# Side-chain replacements in a minibinder against a DUF1902 domain-containing protein

Target, a DUF1902 domain-containing protein: MKRTFFVRAIWDDEVNRYYSESDISGLAIETDTLDEFEEVLNDVAAELVFANHISREDIASIPLKDLVPTIVWQRPVERAA

Starting binder: SGKAAEEQRKKVKFIKDNARLMIKLINKFAASVLDDKRVRKAKKKFLKSAEAVLASPGPGIEALNLKAIDDFREIIPAIIPAKPKKRAEEKQ

All structures and binding effects described here, however plausible, were computed rather than measured.

## Round 1: Lys83Arg

The starting binder served as the template. Lys83, in its third helix, formed salt bridges with the target's Asp43 and Glu47, and also packed against Asp43 and hydrogen-bonded to its backbone. With Lys83Arg, predicted affinity decreased, and the template was kept.

Arginine retained only the bridge to Glu47, and binder Lys86 lost touch with target Val40. The broad guanidinium group probably fitted this acidic site less well than lysine's compact amine.

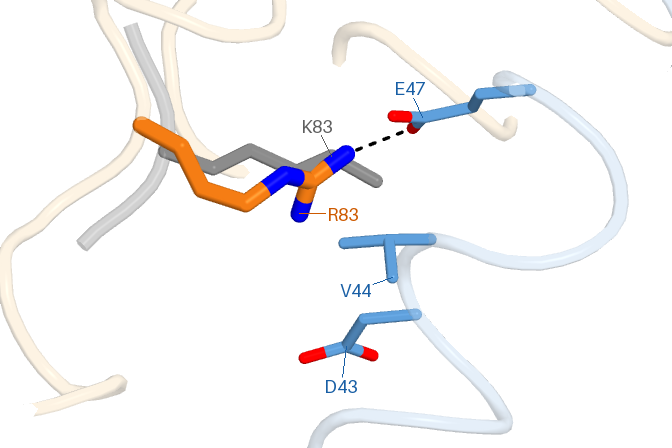
Lys83Arg beside target Asp43, Val44 and Glu47, with the old side chain in gray, the new one in orange and target residues in blue. Only one of the repeated predictions is pictured each time, with dashes for its possible hydrogen bonds; the text counts only contacts that most of the models share.

## Round 2: Phe29His

Phe29, in the binder's first helix, lay against Ala46, Glu47 and Phe50 of a target helix. In the Phe29His variant, the modelled interaction was greatly weakened.

No reliable binding arrangement emerged. Histidine's smaller, polar ring was presumably a poor cover for the nonpolar surface of the target's Ala46 and Phe50.

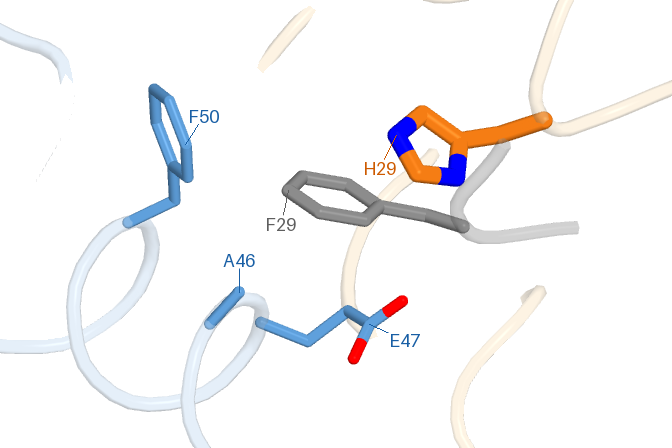
Phe29His with target Ala46, Glu47 and Phe50.

## Round 3: Phe29Leu

The same phenylalanine, resting on target Ala46, Glu47 and Phe50, was changed to leucine. Phe29Leu was flagged for a large predicted loss of affinity.

Again the binder's position was uncertain. Since leucine is thoroughly nonpolar, the site seemed to require a broad ring as well as hydrophobicity.

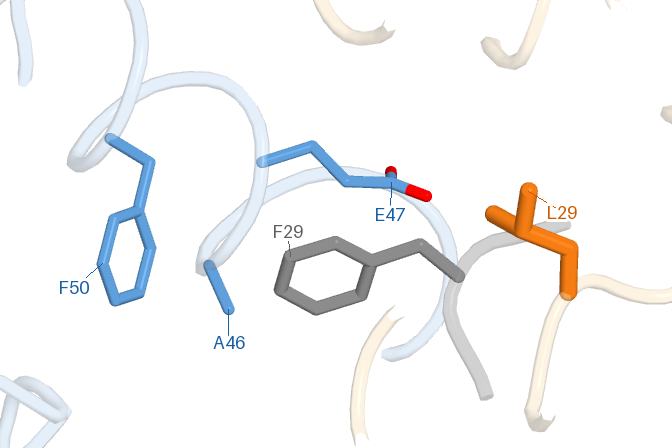
Phe29Leu, overlaid on the template's pose, with target Ala46, Glu47 and Phe50.

## Round 4: Arg73Glu

Arg73, in the binder's third helix, packed against target Arg56 and Ile59. Engineered into the template, Arg73Glu loosened predicted binding sharply.

The complex could not be modelled with confidence. Although a carboxylate near the target's Arg56 might look attractive, arginine's long side chain probably supplied packing that glutamate could not.

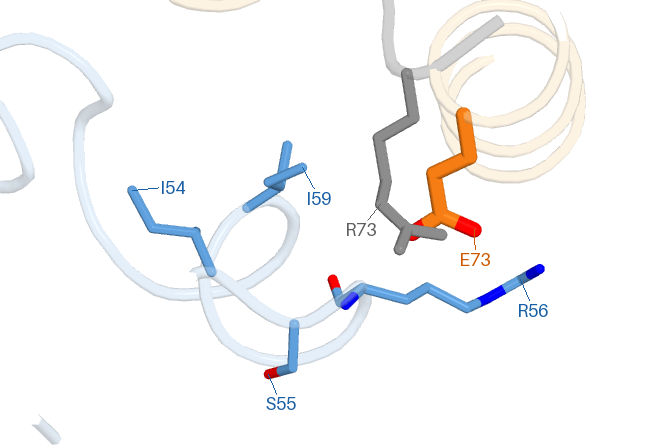
Arg73Glu with target Ile54, Ser55, Arg56 and Ile59.

## Round 5: Leu21Arg and Ile79Val

Binder Leu21, in the first helix, contacted target Leu64 and Lys65, while Ile79, in the third, only grazed target Glu47. Adding Leu21Arg and Ile79Val was expected to make binding much weaker.

No dependable pose was found. A positive charge beside the target's leucine and lysine was a plausible liability, but its effect could not be separated from the shortening at position 79.

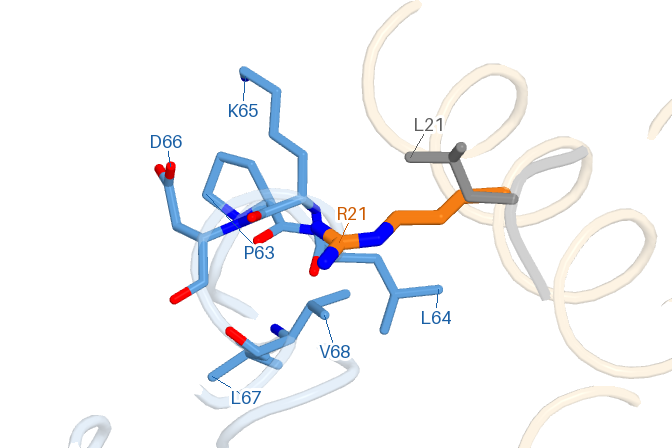
Leu21Arg, overlaid on the template's pose, with target residues Pro63 through Val68.

## Round 6: Ile80Pro and Lys83Asp

Binder Ile80 sat against target Glu47 and Leu48, and Lys83 bridged target Asp43 and Glu47. With Ile80Pro and Lys83Asp together, computed affinity fell steeply.

The binder had no well-defined placement. Either replacement could have been responsible, since proline tends to disrupt helices and aspartate would face two target carboxylates.

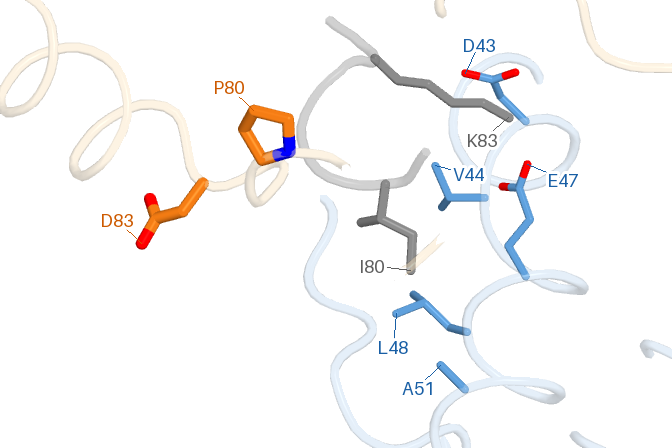
Ile80Pro and Lys83Asp, overlaid on the template's pose, with target Asp43, Val44, Glu47, Leu48 and Ala51.

## Round 7: Asp70Asn and Ile76Val

In the binder's third helix, Asp70 formed a salt bridge with target Arg56, and Ile76 packed against target Glu47 and Ala51. In the variant carrying Asp70Asn and Ile76Val, the predicted interaction was severely weakened.

The modelled arrangement was unreliable. One replacement removed a complementary charge and the other trimmed a packing side chain, so both may have contributed.

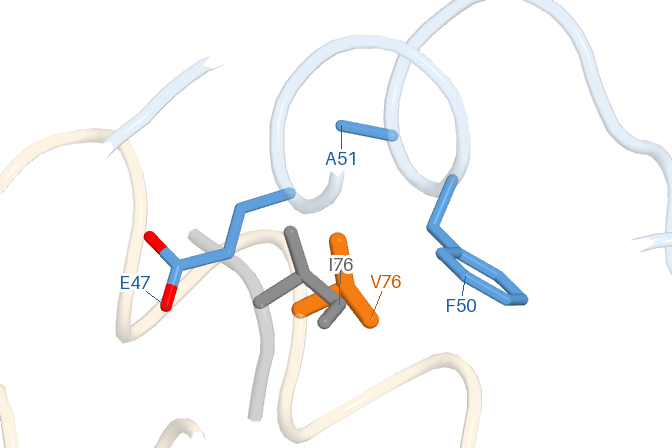
Ile76Val with target Glu47, Phe50 and Ala51.

## Round 8: Leu66Ile

Leu66, early in the binder's third helix, leaned on target Arg56. The prediction for Leu66Ile pointed to a major loss of affinity.

No trustworthy complex resulted, and the old contact hardly explained so large an effect from an isomer. Isoleucine's branching close to the backbone may have disturbed the helix or its packing.

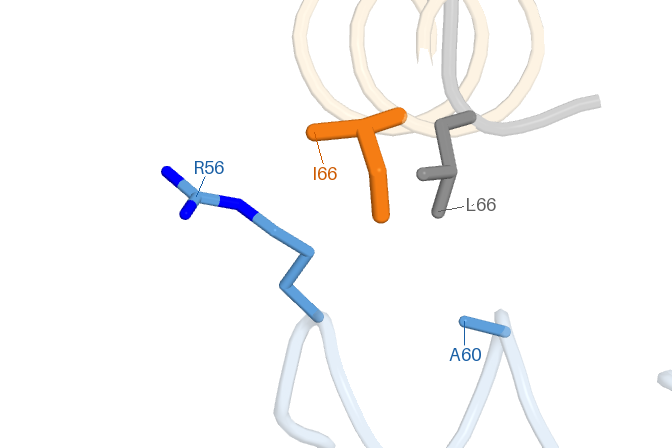
Leu66Ile with target Arg56 and Ala60.

## Round 9: Phe14Ile and Ile76Leu

Phe14, in the binder's first helix, covered target Ala60, Ser61, Ile62 and Pro63, where a helix gives way to a loop. Binder Ile76 touched target Glu47 and Ala51. Introduced into the template, Phe14Ile and Ile76Leu greatly loosened modelled binding.

The binder's orientation was unresolved. Both side chains remained nonpolar, which suggested a mismatch of shape at one or both sites.

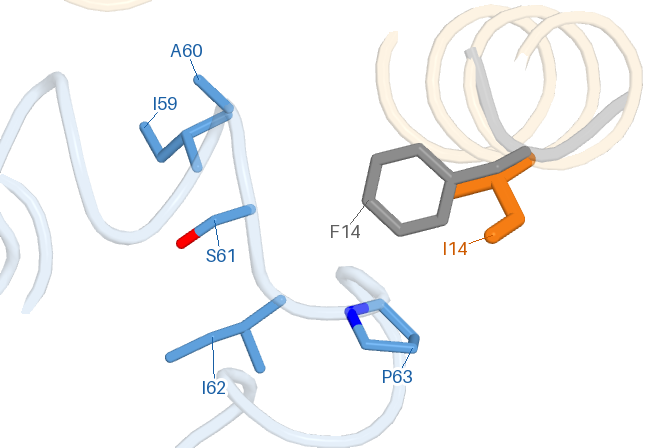
Phe14Ile, overlaid on the template's pose, with target residues Ile59 through Pro63.

## Round 10: Phe14Met and Pro84Ile

Binder Phe14 lay across target Ala60 through Pro63, whereas Pro84, in the third helix, had no lasting contact with the target. Adding Phe14Met and Pro84Ile was predicted to make binding much tighter, and this variant became the template.

Met14 kept the contacts with target Ser61, Ile62 and Pro63 but not Ala60, and Ile84 still made no steady contact. Farther along the binder, Arg87 gained packing against target Val40, which Lys86 relinquished, and a salt bridge with target Asp43. Binder Lys91 paired with target Glu36.

Removing proline may have regularized the helix and aligned its basic residues with the target's acids. Flexible methionine may also have suited the loop, and neither replacement was tested alone.

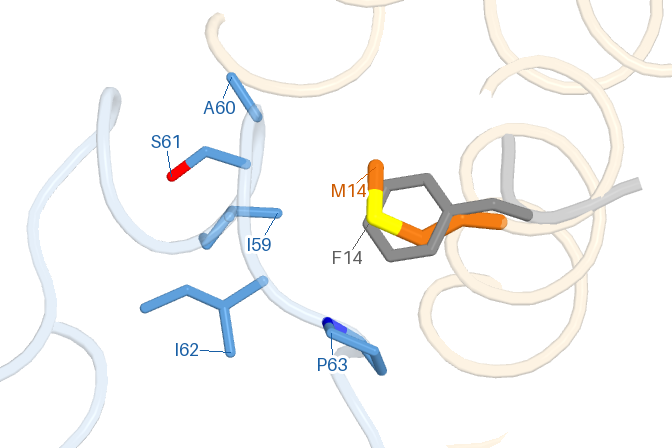
Phe14Met with target residues Ile59 through Pro63.

## Round 11: Lys83Leu and Lys91Leu

In the new template, Lys83 bridged target Asp43 and Glu47, and Lys91 bridged target Glu36. With Lys83Leu and Lys91Leu, expected affinity dropped substantially.

Leu83 merely brushed target Asp43, Val44 and Glu47, while Leu91 packed against Glu36. Nonpolar contact apparently could not make up for the lost salt bridges and backbone hydrogen bond, though each position's share was unknown.

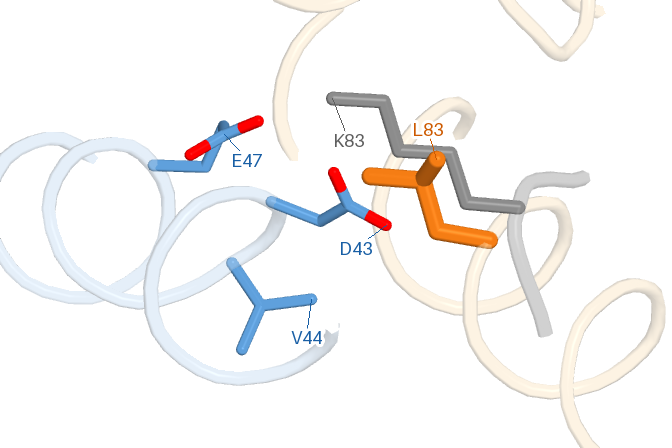
Lys83Leu with target Asp43, Val44 and Glu47.

## Round 12: Leu25Ala and Arg73Ser

Leu25, in the binder's first helix, rested on target Phe50, and Arg73 on target Arg56 and Ile59. In the variant with Leu25Ala and Arg73Ser, the computed interaction was far weaker.

Neither small side chain held a steady contact. Binder Met14 also lost target Ile62, and Met22 lost target Leu64, suggesting that removing bulk from both helices had loosened the surrounding interface.

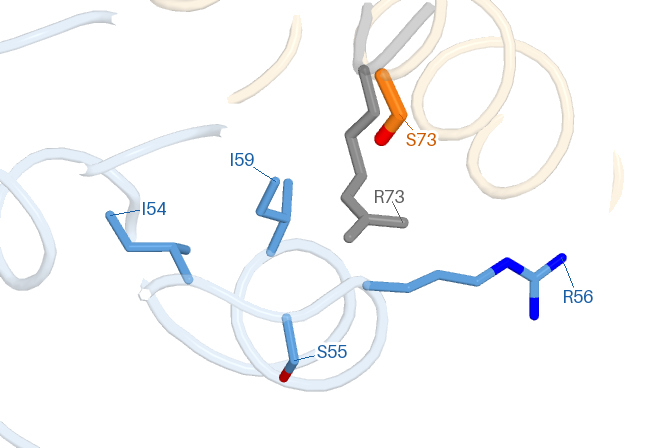
Arg73Ser with target Ile54, Ser55, Arg56 and Ile59.

## Round 13: Ile69Met

Ile69, in the binder's third helix, nestled against target Arg56, Ile59 and Ala60. Ile69Met was flagged for a steep fall in predicted affinity.

Methionine kept Ile59 and Ala60 but lost Arg56. Binder Arg73 gained a hydrogen bond to the backbone of target Ile54, yet it too left Arg56. Packing also disappeared between binder Phe72 and target Ile59, and between binder Met22 and target Leu64. Isoleucine's compact, branched shape probably helped keep these neighbors in register.

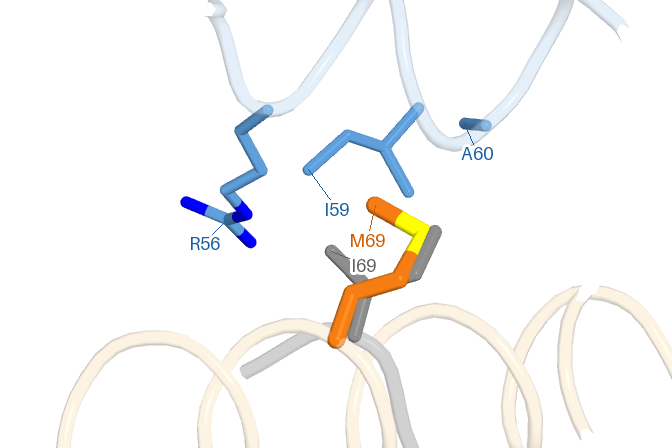
Ile69Met with target Arg56, Ile59 and Ala60.

## Round 14: Ile79Arg

Binder Ile79 made only glancing contact with target Glu47. Built into the template, Ile79Arg loosened predicted binding drastically.

No credible pose emerged, despite the possible charge pairing with Glu47. The slight original contact did not explain this, and isoleucine may instead have supported the binder's own fold.

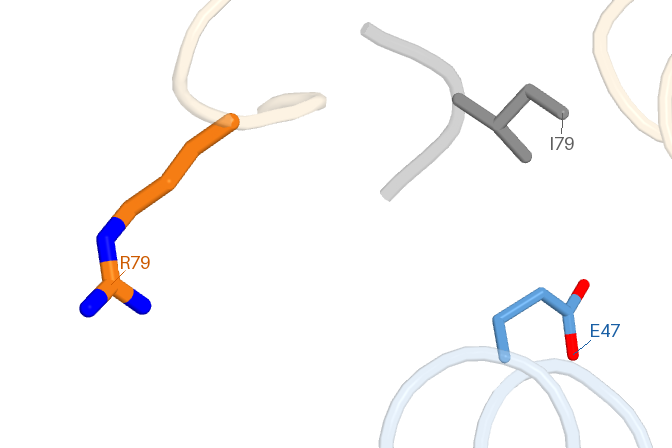
Ile79Arg, overlaid on the template's pose, with target Glu47.

## Round 15: Leu66Lys and Lys83Glu

Binder Leu66 packed against target Arg56, and Lys83 paired with target Asp43 and Glu47. Adding Leu66Lys and Lys83Glu was expected to leave binding far weaker.

The complex was again poorly defined. Each replacement would set like charges together, so repulsion at either site was plausible, although round 8 had suggested that position 66 was also sensitive to shape.

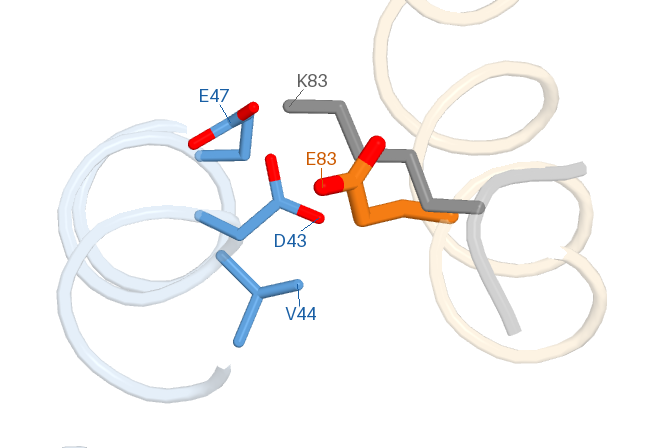
Lys83Glu, overlaid on the template's pose, with target Asp43, Val44 and Glu47.

## Round 16: Pro77Asp

Pro77, within the binder's third helix, had no persistent contact with the target. With Pro77Asp, predicted affinity increased, and the variant became the template.

Aspartate itself only skimmed target Ala51. Binder Arg73 gave up packing on target Ile59 and gained a hydrogen bond to the backbone of Ile54, while Lys83 added contact with target Val44. The benefit was probably indirect, with the helix settling differently once the proline was gone.

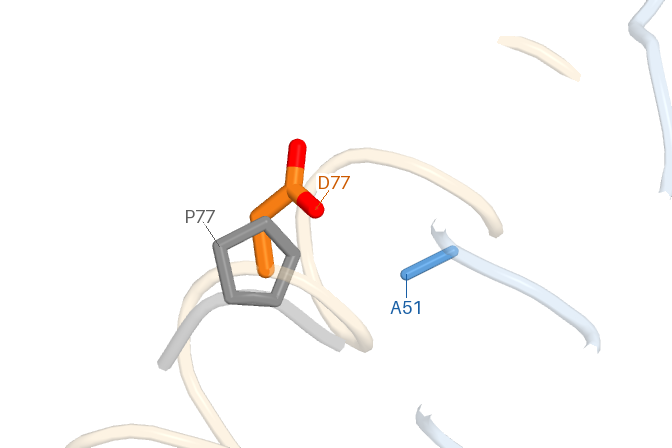
Pro77Asp with target Ala51.

## Round 17: Met22Gln and Phe29Trp

In the binder's first helix, Met22 touched target Leu64, and Phe29 covered target Ala46, Glu47 and Phe50. In the variant with Met22Gln and Phe29Trp, the modelled interaction was roughly preserved, and the template was retained.

Both new side chains kept their predecessors' partners. However, binder Leu25 and Ile76 lost contact with target Phe50, and Arg73 lost its hydrogen bond to target Ile54. Tryptophan apparently supplied the broad aromatic face that histidine and leucine had lacked, though opposing effects of the two replacements could have cancelled.

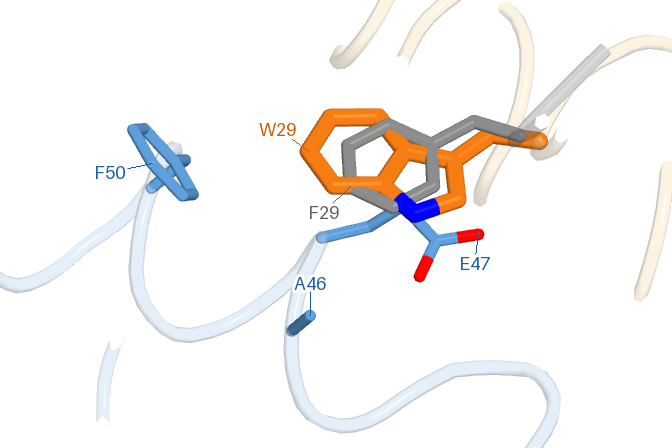
Phe29Trp with target Ala46, Glu47 and Phe50.

## The resulting design

The best design was the template from round 16, carrying Phe14Met, Pro77Asp and Pro84Ile. It was predicted to bind far better than the starting binder, with a confidently modelled interface.

Final binder: SGKAAEEQRKKVKMIKDNARLMIKLINKFAASVLDDKRVRKAKKKFLKSAEAVLASPGPGIEALNLKAIDDFREIIDAIIPAKIKKRAEEKQ

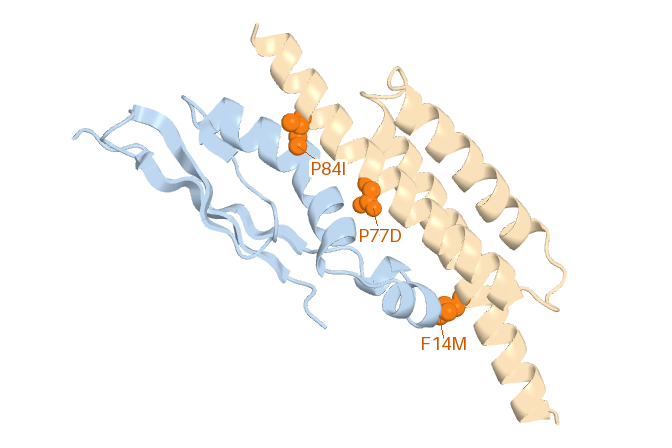
The whole final complex, with the target in pale blue, the binder in pale orange and the side chains that differ from the start as orange spheres.

## What the predictions favored

Against the target's Phe50, Ile59 and Leu64, the predictions favored a closely fitted nonpolar surface, supplied by binder Leu21, Met22, Leu25, Phe29, Ile69 and Phe72 and extended along the target helix by Ile76 and Ile80. Position 29 called for a large aromatic ring, position 69 for isoleucine over methionine, and position 66 for leucine. Methionine at 14 was compatible with the target's loop. Binder Asn18, never varied, hydrogen-bonded to the backbone of target Ile59, Ile62 and Leu64.

Around this core, the favored designs offered positive charge to the target's acidic helix: Lys83 to Asp43 and Glu47, Arg87 to Asp43, and Lys91 to Glu36, although Lys91 also lay near the like-charged target Arg17. The target's Arg56 was met by a salt bridge from Asp70 and by packing from the long side chain of Arg73.

The predictions argued against shrinking packing residues, neutralizing or reversing paired charges, putting arginine at 79, and assuming that similar side chains were interchangeable. Both predicted gains involved replacing a proline in the binder's third helix that had no steady target contact, so this target appeared to favor an uninterrupted helix presenting those nonpolar and charged groups.